# Refining a minibinder against a C40 family peptidase

The target is a C40 family peptidase from Nocardia vinacea, and the sequence used here may cover just one domain of the protein.

Target sequence: MFRAGIAYLSGVLGIKPPASPPVPAVVPERTHGAVAVDAARGKVGTGYSMGATGPDAFDCSGLVQWSYKQAGVKVPRTSYEQLSAGTPVARDELEPGDVVAFYGGDHSALYAGDDKVIHASTYGTGVIMSPMSSMPYAGARRY

Starting minibinder: MTEAELDRYIKELGDQQVAEVEAVRRSGASPGEVLFRAAEIDRRLKRKANHAKERHRREEAEAAQ

Predicted starting complex, target first:
Amino acid sequence: MFRAGIAYLSGVLGIKPPASPPVPAVVPERTHGAVAVDAARGKVGTGYSMGATGPDAFDCSGLVQWSYKQAGVKVPRTSYEQLSAGTPVARDELEPGDVVAFYGGDHSALYAGDDKVIHASTYGTGVIMSPMSSMPYAGARRY
Amino acid sequence: MTEAELDRYIKELGDQQVAEVEAVRRSGASPGEVLFRAAEIDRRLKRKANHAKERHRREEAEAAQ
């Protein structure tokens, strides 16, 4: 057991053994939200179809649900349910992957940073990135 | 309503959505007007789909009692 290495460096500002166990030099910091929004970003350009949950077509809440499935997280099927579950998030505290609702809950999207969302917009447009200011904000949830 | 009936209804709403948006295009609407009208059509038909899904979920819960 190489247990005394830090103590061997005496004279430094009192680094204490039995602190935490060793931490890997690099720890990936991928939240479920980061995984989800990266999955959704890979679907930009995919078509819209009502009722669809991927991978070849989506509706708005189907894209959100599919994206979180890639992170191993279950998310409700409808945009209304998506706005009612998870943990509430203030608009100024949004992080990539947070689920953002618009139009009083009729539409849901994934926050992509920089005041933009990824969403399955509608028939004919499909999965795109849009400014959050392009739609009336209705709340946000973190899963 | 059975799960199969719900699936058929959702497909019918999707077909209606396509038909309504394409009718807006055929009317000669500008691309911006098509986008605006398509978003309105989408929200209306999604509300119908969500209500049908909610009814089905309630019926399944009641049948399990």
């Amino acid at each position: 057991m190489f247990r005394a290495g830090i103590a061997y460096l005496s004279g430094v500002l009192g680094i204490k053994p039995p602190a935490s166990p060793p931490v890997p030099a690099v720890v990936p910091e991928r939240t479920h939200g980061a995984v989800a929004v990266d999955a959704a970003r890979g679907k930009v350009g995919t078509g819209y179809s009502m009722g669809a949950t991927g991978p070849d077509a989506f509706d708005c809440s189907g894209l959100v649900q599919w994206s979180y499935k890639q992170a191993g997280v279950k998310v409700p099927r409808t945009s209304y349910e998506q706005l009612s579950a998870g943990t509430p998030v203030a608009r100024d505290e949004l992080e990539p992957g947070d689920v953002v609702a618009f139009y009083g809950g009729d539409h849901s999207a994934l926050y992509a940073g920089d005041d933009k969302v990824i969403h399955a917009s509608t028939y004919g447009t499909g999965v795109i990135m849009s400014p959050m200011s392009s739609m009336p904000y209705a709340g946000a949830r973190r899963y | 309503m059975t799960e199969a009936e719900l699936d058929r209804y959702i497909k019918e709403l999707g077909d209606q959505q396509v038909a309504e948006v394409e009718a807006v295009r055929r009317s000669g609407a500008s691309p911006g007007e098509v986008l605006f009208r398509a978003a309105e059509i989408d929200r209306r038909l999604k509300r119908k789909a969500n209500h049908a899904k909610e009814r089905h979920r309630r019926e399944e819960a009641e049948a399990a009692q």

The site on the target can be read as three patches. Loops supply Tyr48, Met50, Thr122, Tyr123 and Thr125, mixing nonpolar surface with hydroxyl groups. A second patch holds Cys60, Tyr103, Asp106 and His107. The third runs from positively charged Arg77 through Thr78 into a helix bearing Ser79, Tyr80 and negatively charged Glu81.

The 65-residue binder meets this site with two helices. Each trial is compared with the working design, the best sequence found up to that point. All structures here are computer models, and the effects on binding are predicted from them, not measured.

## Trial 1: L45M

L45M, in the binder's second helix, is predicted to weaken binding. Leu45 rests against target Met50, and methionine does the same, so the contacts do not explain the loss. One possibility is that the more flexible methionine costs more to hold in place. Leu45 stays.

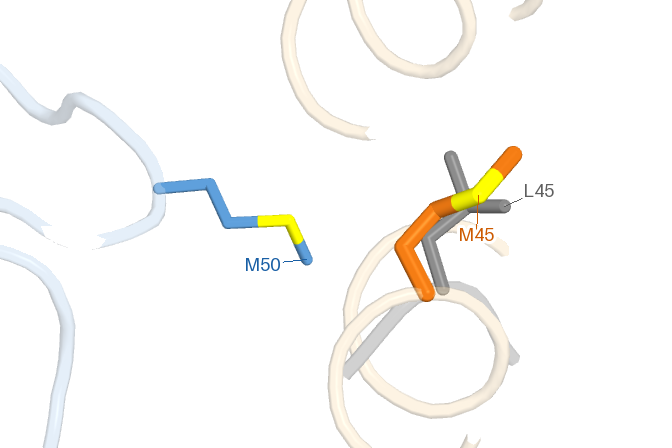
L45M beside target Met50, with the old side chain in gray, the new one in orange and the target in blue. These views use one predicted model apiece and draw its polar contacts as dashes; the text follows the consensus of the predictions, so the two can differ.

## Trial 2: R25H

R25H, in the first helix, gives a poorer predicted binder. Arg25 only grazes target Tyr123 and Gly124, and the shorter histidine makes no lasting contact with the target. Binder Gln17 gains a hydrogen bond to target Thr122, but this apparently does not compensate. The substitution is dropped.

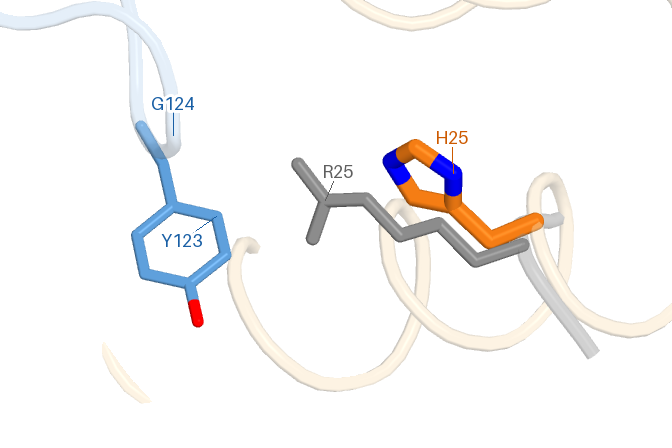
R25H with target Tyr123 and Gly124.

## Trial 3: R25I

R25I, at the same position, is also expected to hurt. Like histidine, isoleucine loses the faint contact with target Tyr123 and Gly124. Two quite different replacements faring poorly suggests that arginine's reach or positive charge is useful, even at the edge of the interface. The binder keeps Arg25.

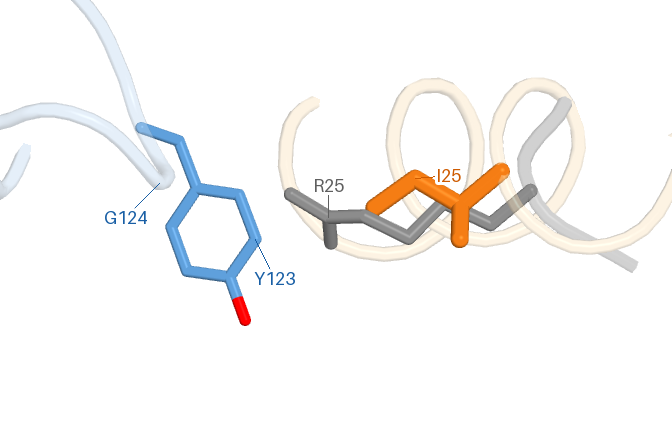
R25I with target Tyr123 and Gly124.

## Trial 4: L35Y

L35Y, in the second helix, is predicted to strengthen binding. Leu35 hardly reaches target Thr125, whereas tyrosine lies against both Thr122 and Thr125. Meanwhile, binder Asp42 shifts its packing from target Thr122 to Tyr48. The larger ring probably covers loop surface that leucine leaves open. Tyr35 enters the working design.

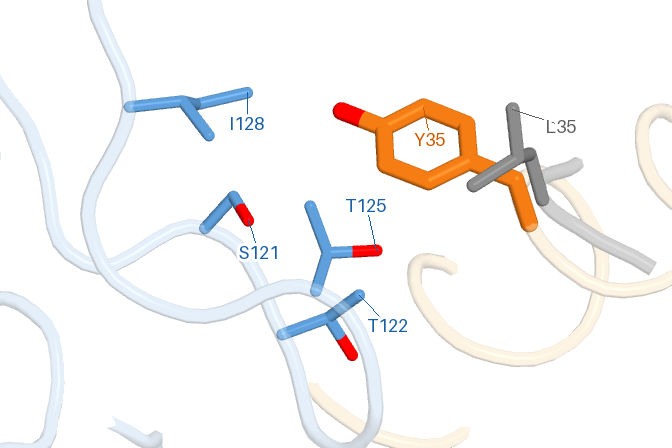
L35Y among target Ser121, Thr122, Thr125 and Ile128.

## Trial 5: E54M

With E54M, farther along the second helix, the design is a better predicted binder. Glu54 sits against target Glu81, bringing negative charges together. Methionine keeps that contact without the charge and also leans on target Tyr80, while binder Arg43 gains a hydrogen bond to target Tyr103. Reduced repulsion and added nonpolar packing may both contribute. Met54 is carried forward.

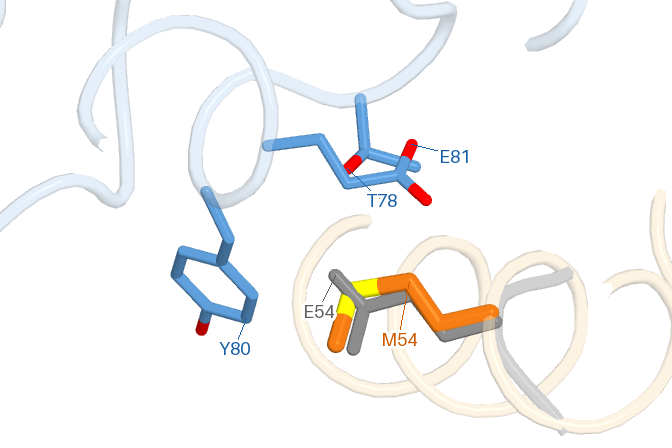
E54M near target Thr78, Tyr80 and Glu81.

## Trial 6: V21M

V21M, in the first helix, makes the design far less likely to bind, by the model. Val21 sits against target Tyr123. The methionine variant cannot be placed reliably on the target, so there are no new contacts to interpret. A long side chain may simply not fit where compact valine does. Val21 remains.

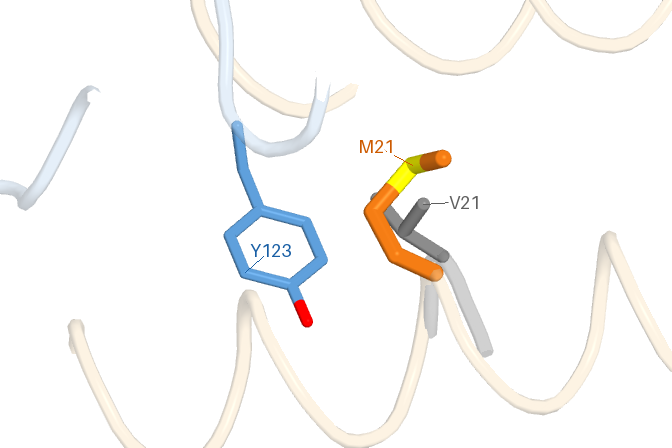
V21M near target Tyr123, with the variant laid onto the earlier design's pose.

## Trial 7: E22F

E22F, at the next position, is predicted to weaken binding sharply. Glu22 both touches target Tyr123 and forms a hydrogen bond with it. Phenylalanine's side chain cannot make that bond, and it scarcely meets the tyrosine. Binder Arg43 also loses its packing against target Asp106. Putting an aromatic ring near another does not ensure that they stack, and a polar partner seems to suit this spot. The binder retains Glu22.

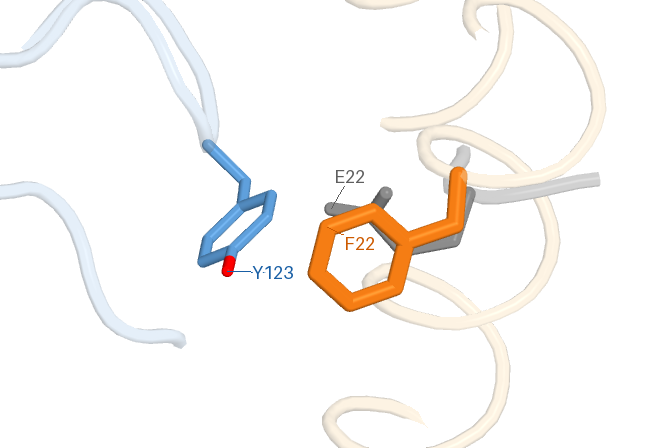
E22F beside target Tyr123.

## Trial 8: V21I and E22M

Together, V21I and E22M yield a much poorer predicted binder. Ile21 still meets target Tyr123, but Met22 loses the glutamate's hydrogen bond and finds no stable contact. Binder Tyr35 and Ala38 also lose their packing against target Thr122, as does binder Arg43 against target Asp106. Removing Glu22 is a plausible cause, given E22F, though the extra bulk of isoleucine could share the blame. Neither substitution is kept.

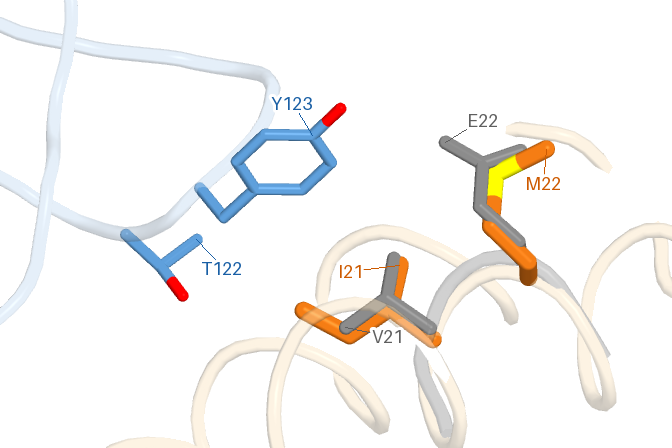
V21I and E22M with target Thr122 and Tyr123.

## Trial 9: Q17L and R57E

The pairing of Q17L and R57E is expected to help. In the first helix, leucine preserves glutamine's contact with target Tyr123 and adds one with Tyr48, a natural setting for a nonpolar side chain. In the second helix, Arg57 gives up a salt bridge to target Glu81, and Glu57 puts a like charge there instead. The added packing may outweigh an electrostatic cost, but neither substitution is tested alone, so neither can take the credit. Both join the working design.

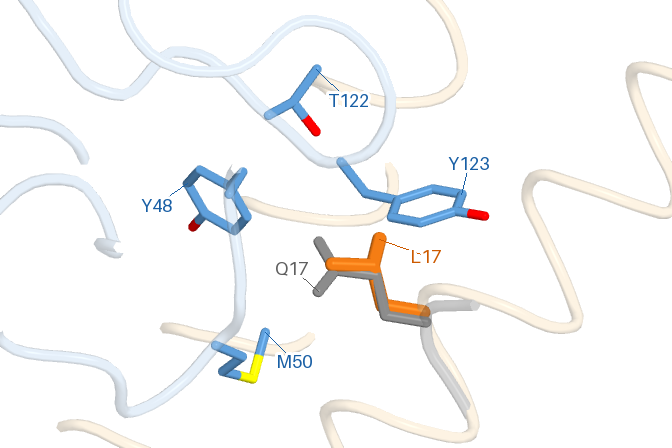
Q17L among target Tyr48, Met50, Thr122 and Tyr123.

## Trial 10: N50D

N50D, in the second helix, leaves predicted binding about the same. Aspartate keeps asparagine's packing against target Thr78 and Tyr80 but loses the hydrogen bond to Ser79. Binder Lys46 also rearranges, trading its contact with target Cys60 and its hydrogen bonds to the Asp106 backbone and His107 for packing against Met50 and Asp59. These changes may cancel, or each may matter little. Asn50 stays.

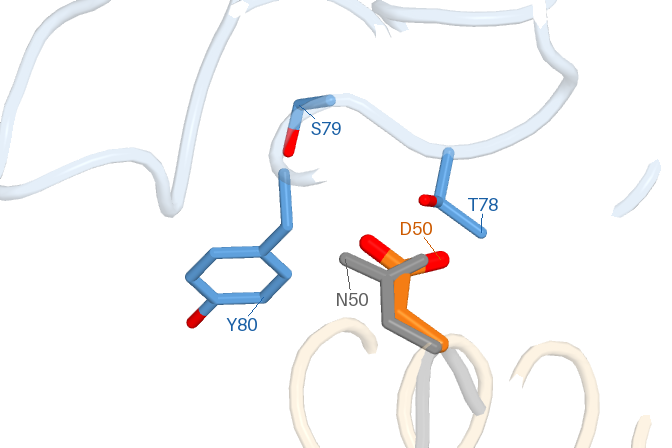
N50D with target Thr78, Ser79 and Tyr80.

## Trial 11: K53F

By the model, K53F makes the design more likely to bind. Lys53, in the second helix, touches target Thr78 while holding its positive charge near Arg77. Phenylalanine removes that repulsion and lies against both residues, and aromatic rings often pair well with arginine's flat charged group. As with E54M, exchanging a like charge for nonpolar surface appears to pay. Phe53 is adopted.

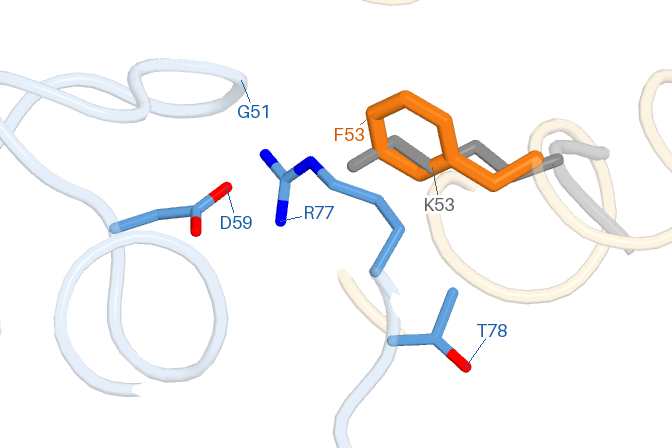
K53F near target Gly51, Asp59, Arg77 and Thr78.

## Trial 12: K46S

K46S, in the second helix, is expected neither to help nor to hurt. Lys46 reaches target Cys60 and His107, with hydrogen bonds to His107 and the backbone of Asp106. Serine gives all this up and merely brushes target Tyr48 and Met50. A new hydrogen bond from binder Asp42 to target Thr122 may compensate, or lysine's bonds may only just repay the cost of taking its charge out of water. The working design keeps Lys46.

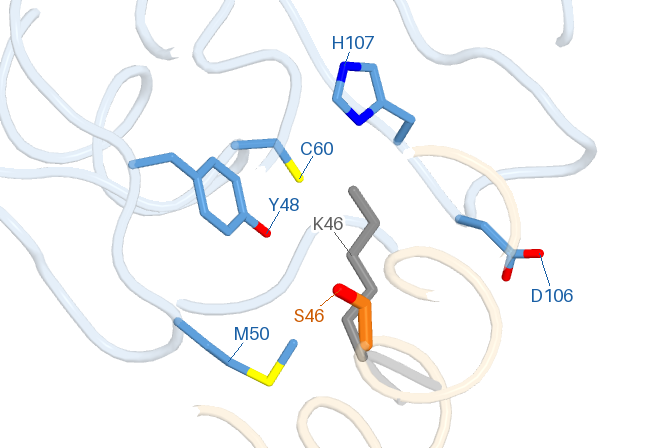
K46S among target Tyr48, Met50, Cys60, Asp106 and His107.

## Trial 13: D42I and R47K

Combining D42I and R47K in the second helix is predicted to weaken binding greatly. In the working design, Asp42 forms a hydrogen bond with target Tyr48, and Arg47 makes a salt bridge with target Asp106. The model finds no trustworthy arrangement for the variant. Isoleucine removes a hydrogen bond acceptor while lysine at least preserves a charge, which makes D42I the likelier culprit, but this trial cannot separate them. Both are discarded.

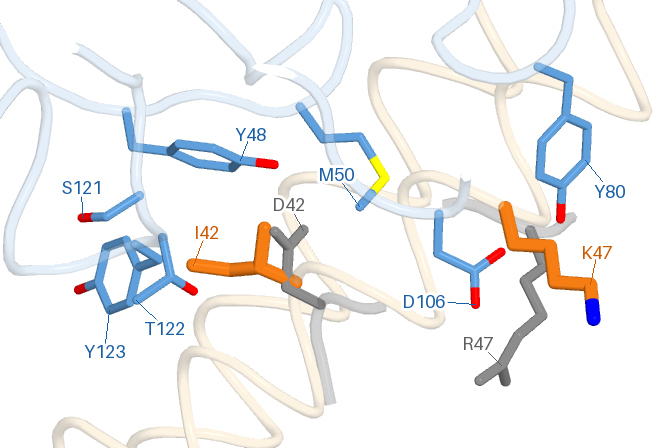
D42I and R47K laid onto the earlier design's pose, with target residues including Tyr48, Asp106 and Thr122.

## Trial 14: Y35L

Y35L, which restores the starting residue, makes little difference to predicted binding. Tyr35 now touches target Ser121, Thr122 and Thr125, whereas leucine only skims Thr125. The contacts do not explain why undoing an earlier gain costs so little. The value of a side chain may depend on the substitutions made since it was introduced. Tyr35 is retained.

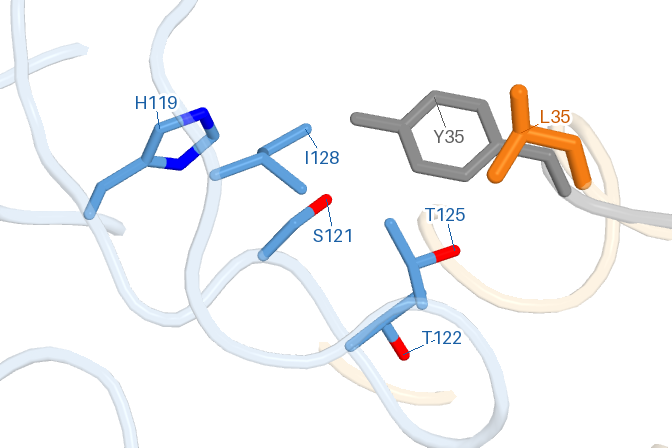
Y35L with target His119, Ser121, Thr122, Thr125 and Ile128.

## Trial 15: D42H

D42H produces a poorer predicted binder. Histidine keeps aspartate's hydrogen bond and packing with target Tyr48 and adds contacts with His107 and Thr122. However, binder Leu45 loses touch with target Met50. Binder Lys46 also swaps its hydrogen bonds to target Asp106 and His107 for one to Ser61, ending up near the like charge of Arg77. Aspartate's small size or negative charge may help its neighbors sit well. Asp42 stays.

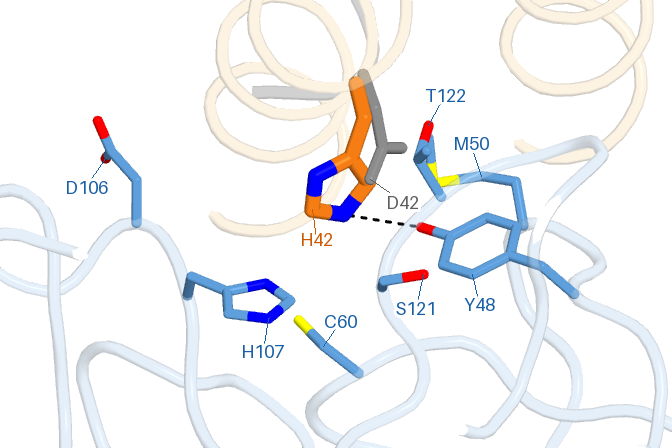
D42H among target residues including Tyr48, Met50, His107 and Thr122.

## Trial 16: L45Y

With L45Y, the design is about as likely to bind as before, by the model. Tyrosine takes over leucine's contact with target Met50. Elsewhere, binder Leu17, Lys46 and His51 lose packing against target Tyr48, His107 and Tyr80, respectively. The position evidently accepts a larger residue, so size alone is unlikely to explain the earlier result with methionine. Leu45 remains.

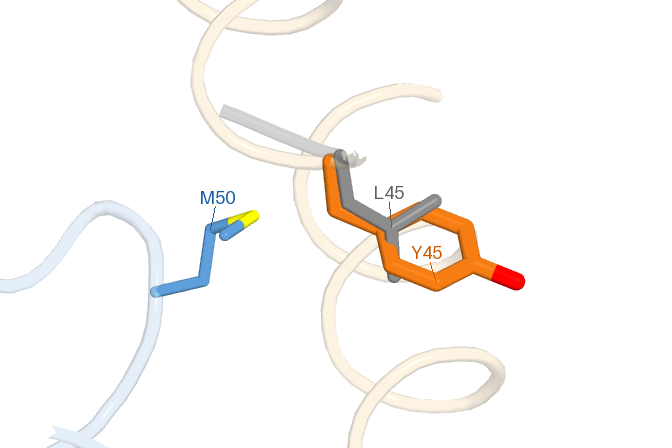
L45Y beside target Met50.

## The resulting design

The best design overall is the one reached in trial 11, carrying Q17L, L35Y, K53F, E54M and R57E. It is a far better predicted binder than the starting sequence, and its interface is modelled with confidence.

Final sequence: MTEAELDRYIKELGDQLVAEVEAVRRSGASPGEVYFRAAEIDRRLKRKANHAFMRHEREEAEAAQ

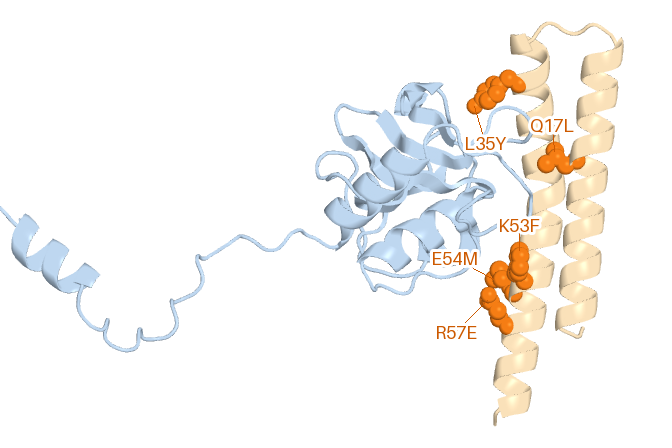
The whole final complex, with the target in pale blue, the binder in pale orange and the side chains that differ from the start as orange spheres.

## What this target wants from a binder

The predictions favor a first helix that surrounds target Tyr123 with aliphatic side chains, here Leu17, Val18 and Val21, and offers it a hydrogen bond from Glu22. Nearby, binder Arg25 is preferred to histidine or isoleucine despite its light contact.

In the second helix, they favor small, acidic Asp42 facing target Tyr48, and leucine or tyrosine at position 45 against target Met50. Binder Arg47 pairs with target Asp106, although its contribution is never isolated. Large nonpolar residues suit binder positions 53 and 54, covering target Arg77, Thr78, Tyr80 and Glu81. Binder positions 35, 46 and 50 look more tolerant, at least in the later designs.

The changes to avoid, by these predictions, are methionine at binder positions 21 and 45, a nonpolar residue at 22 and a bulkier one at 42. Charges at 53 and 54 that match their target neighbors are also disfavored, although the like charge at 57 is tolerated in combination with Leu17.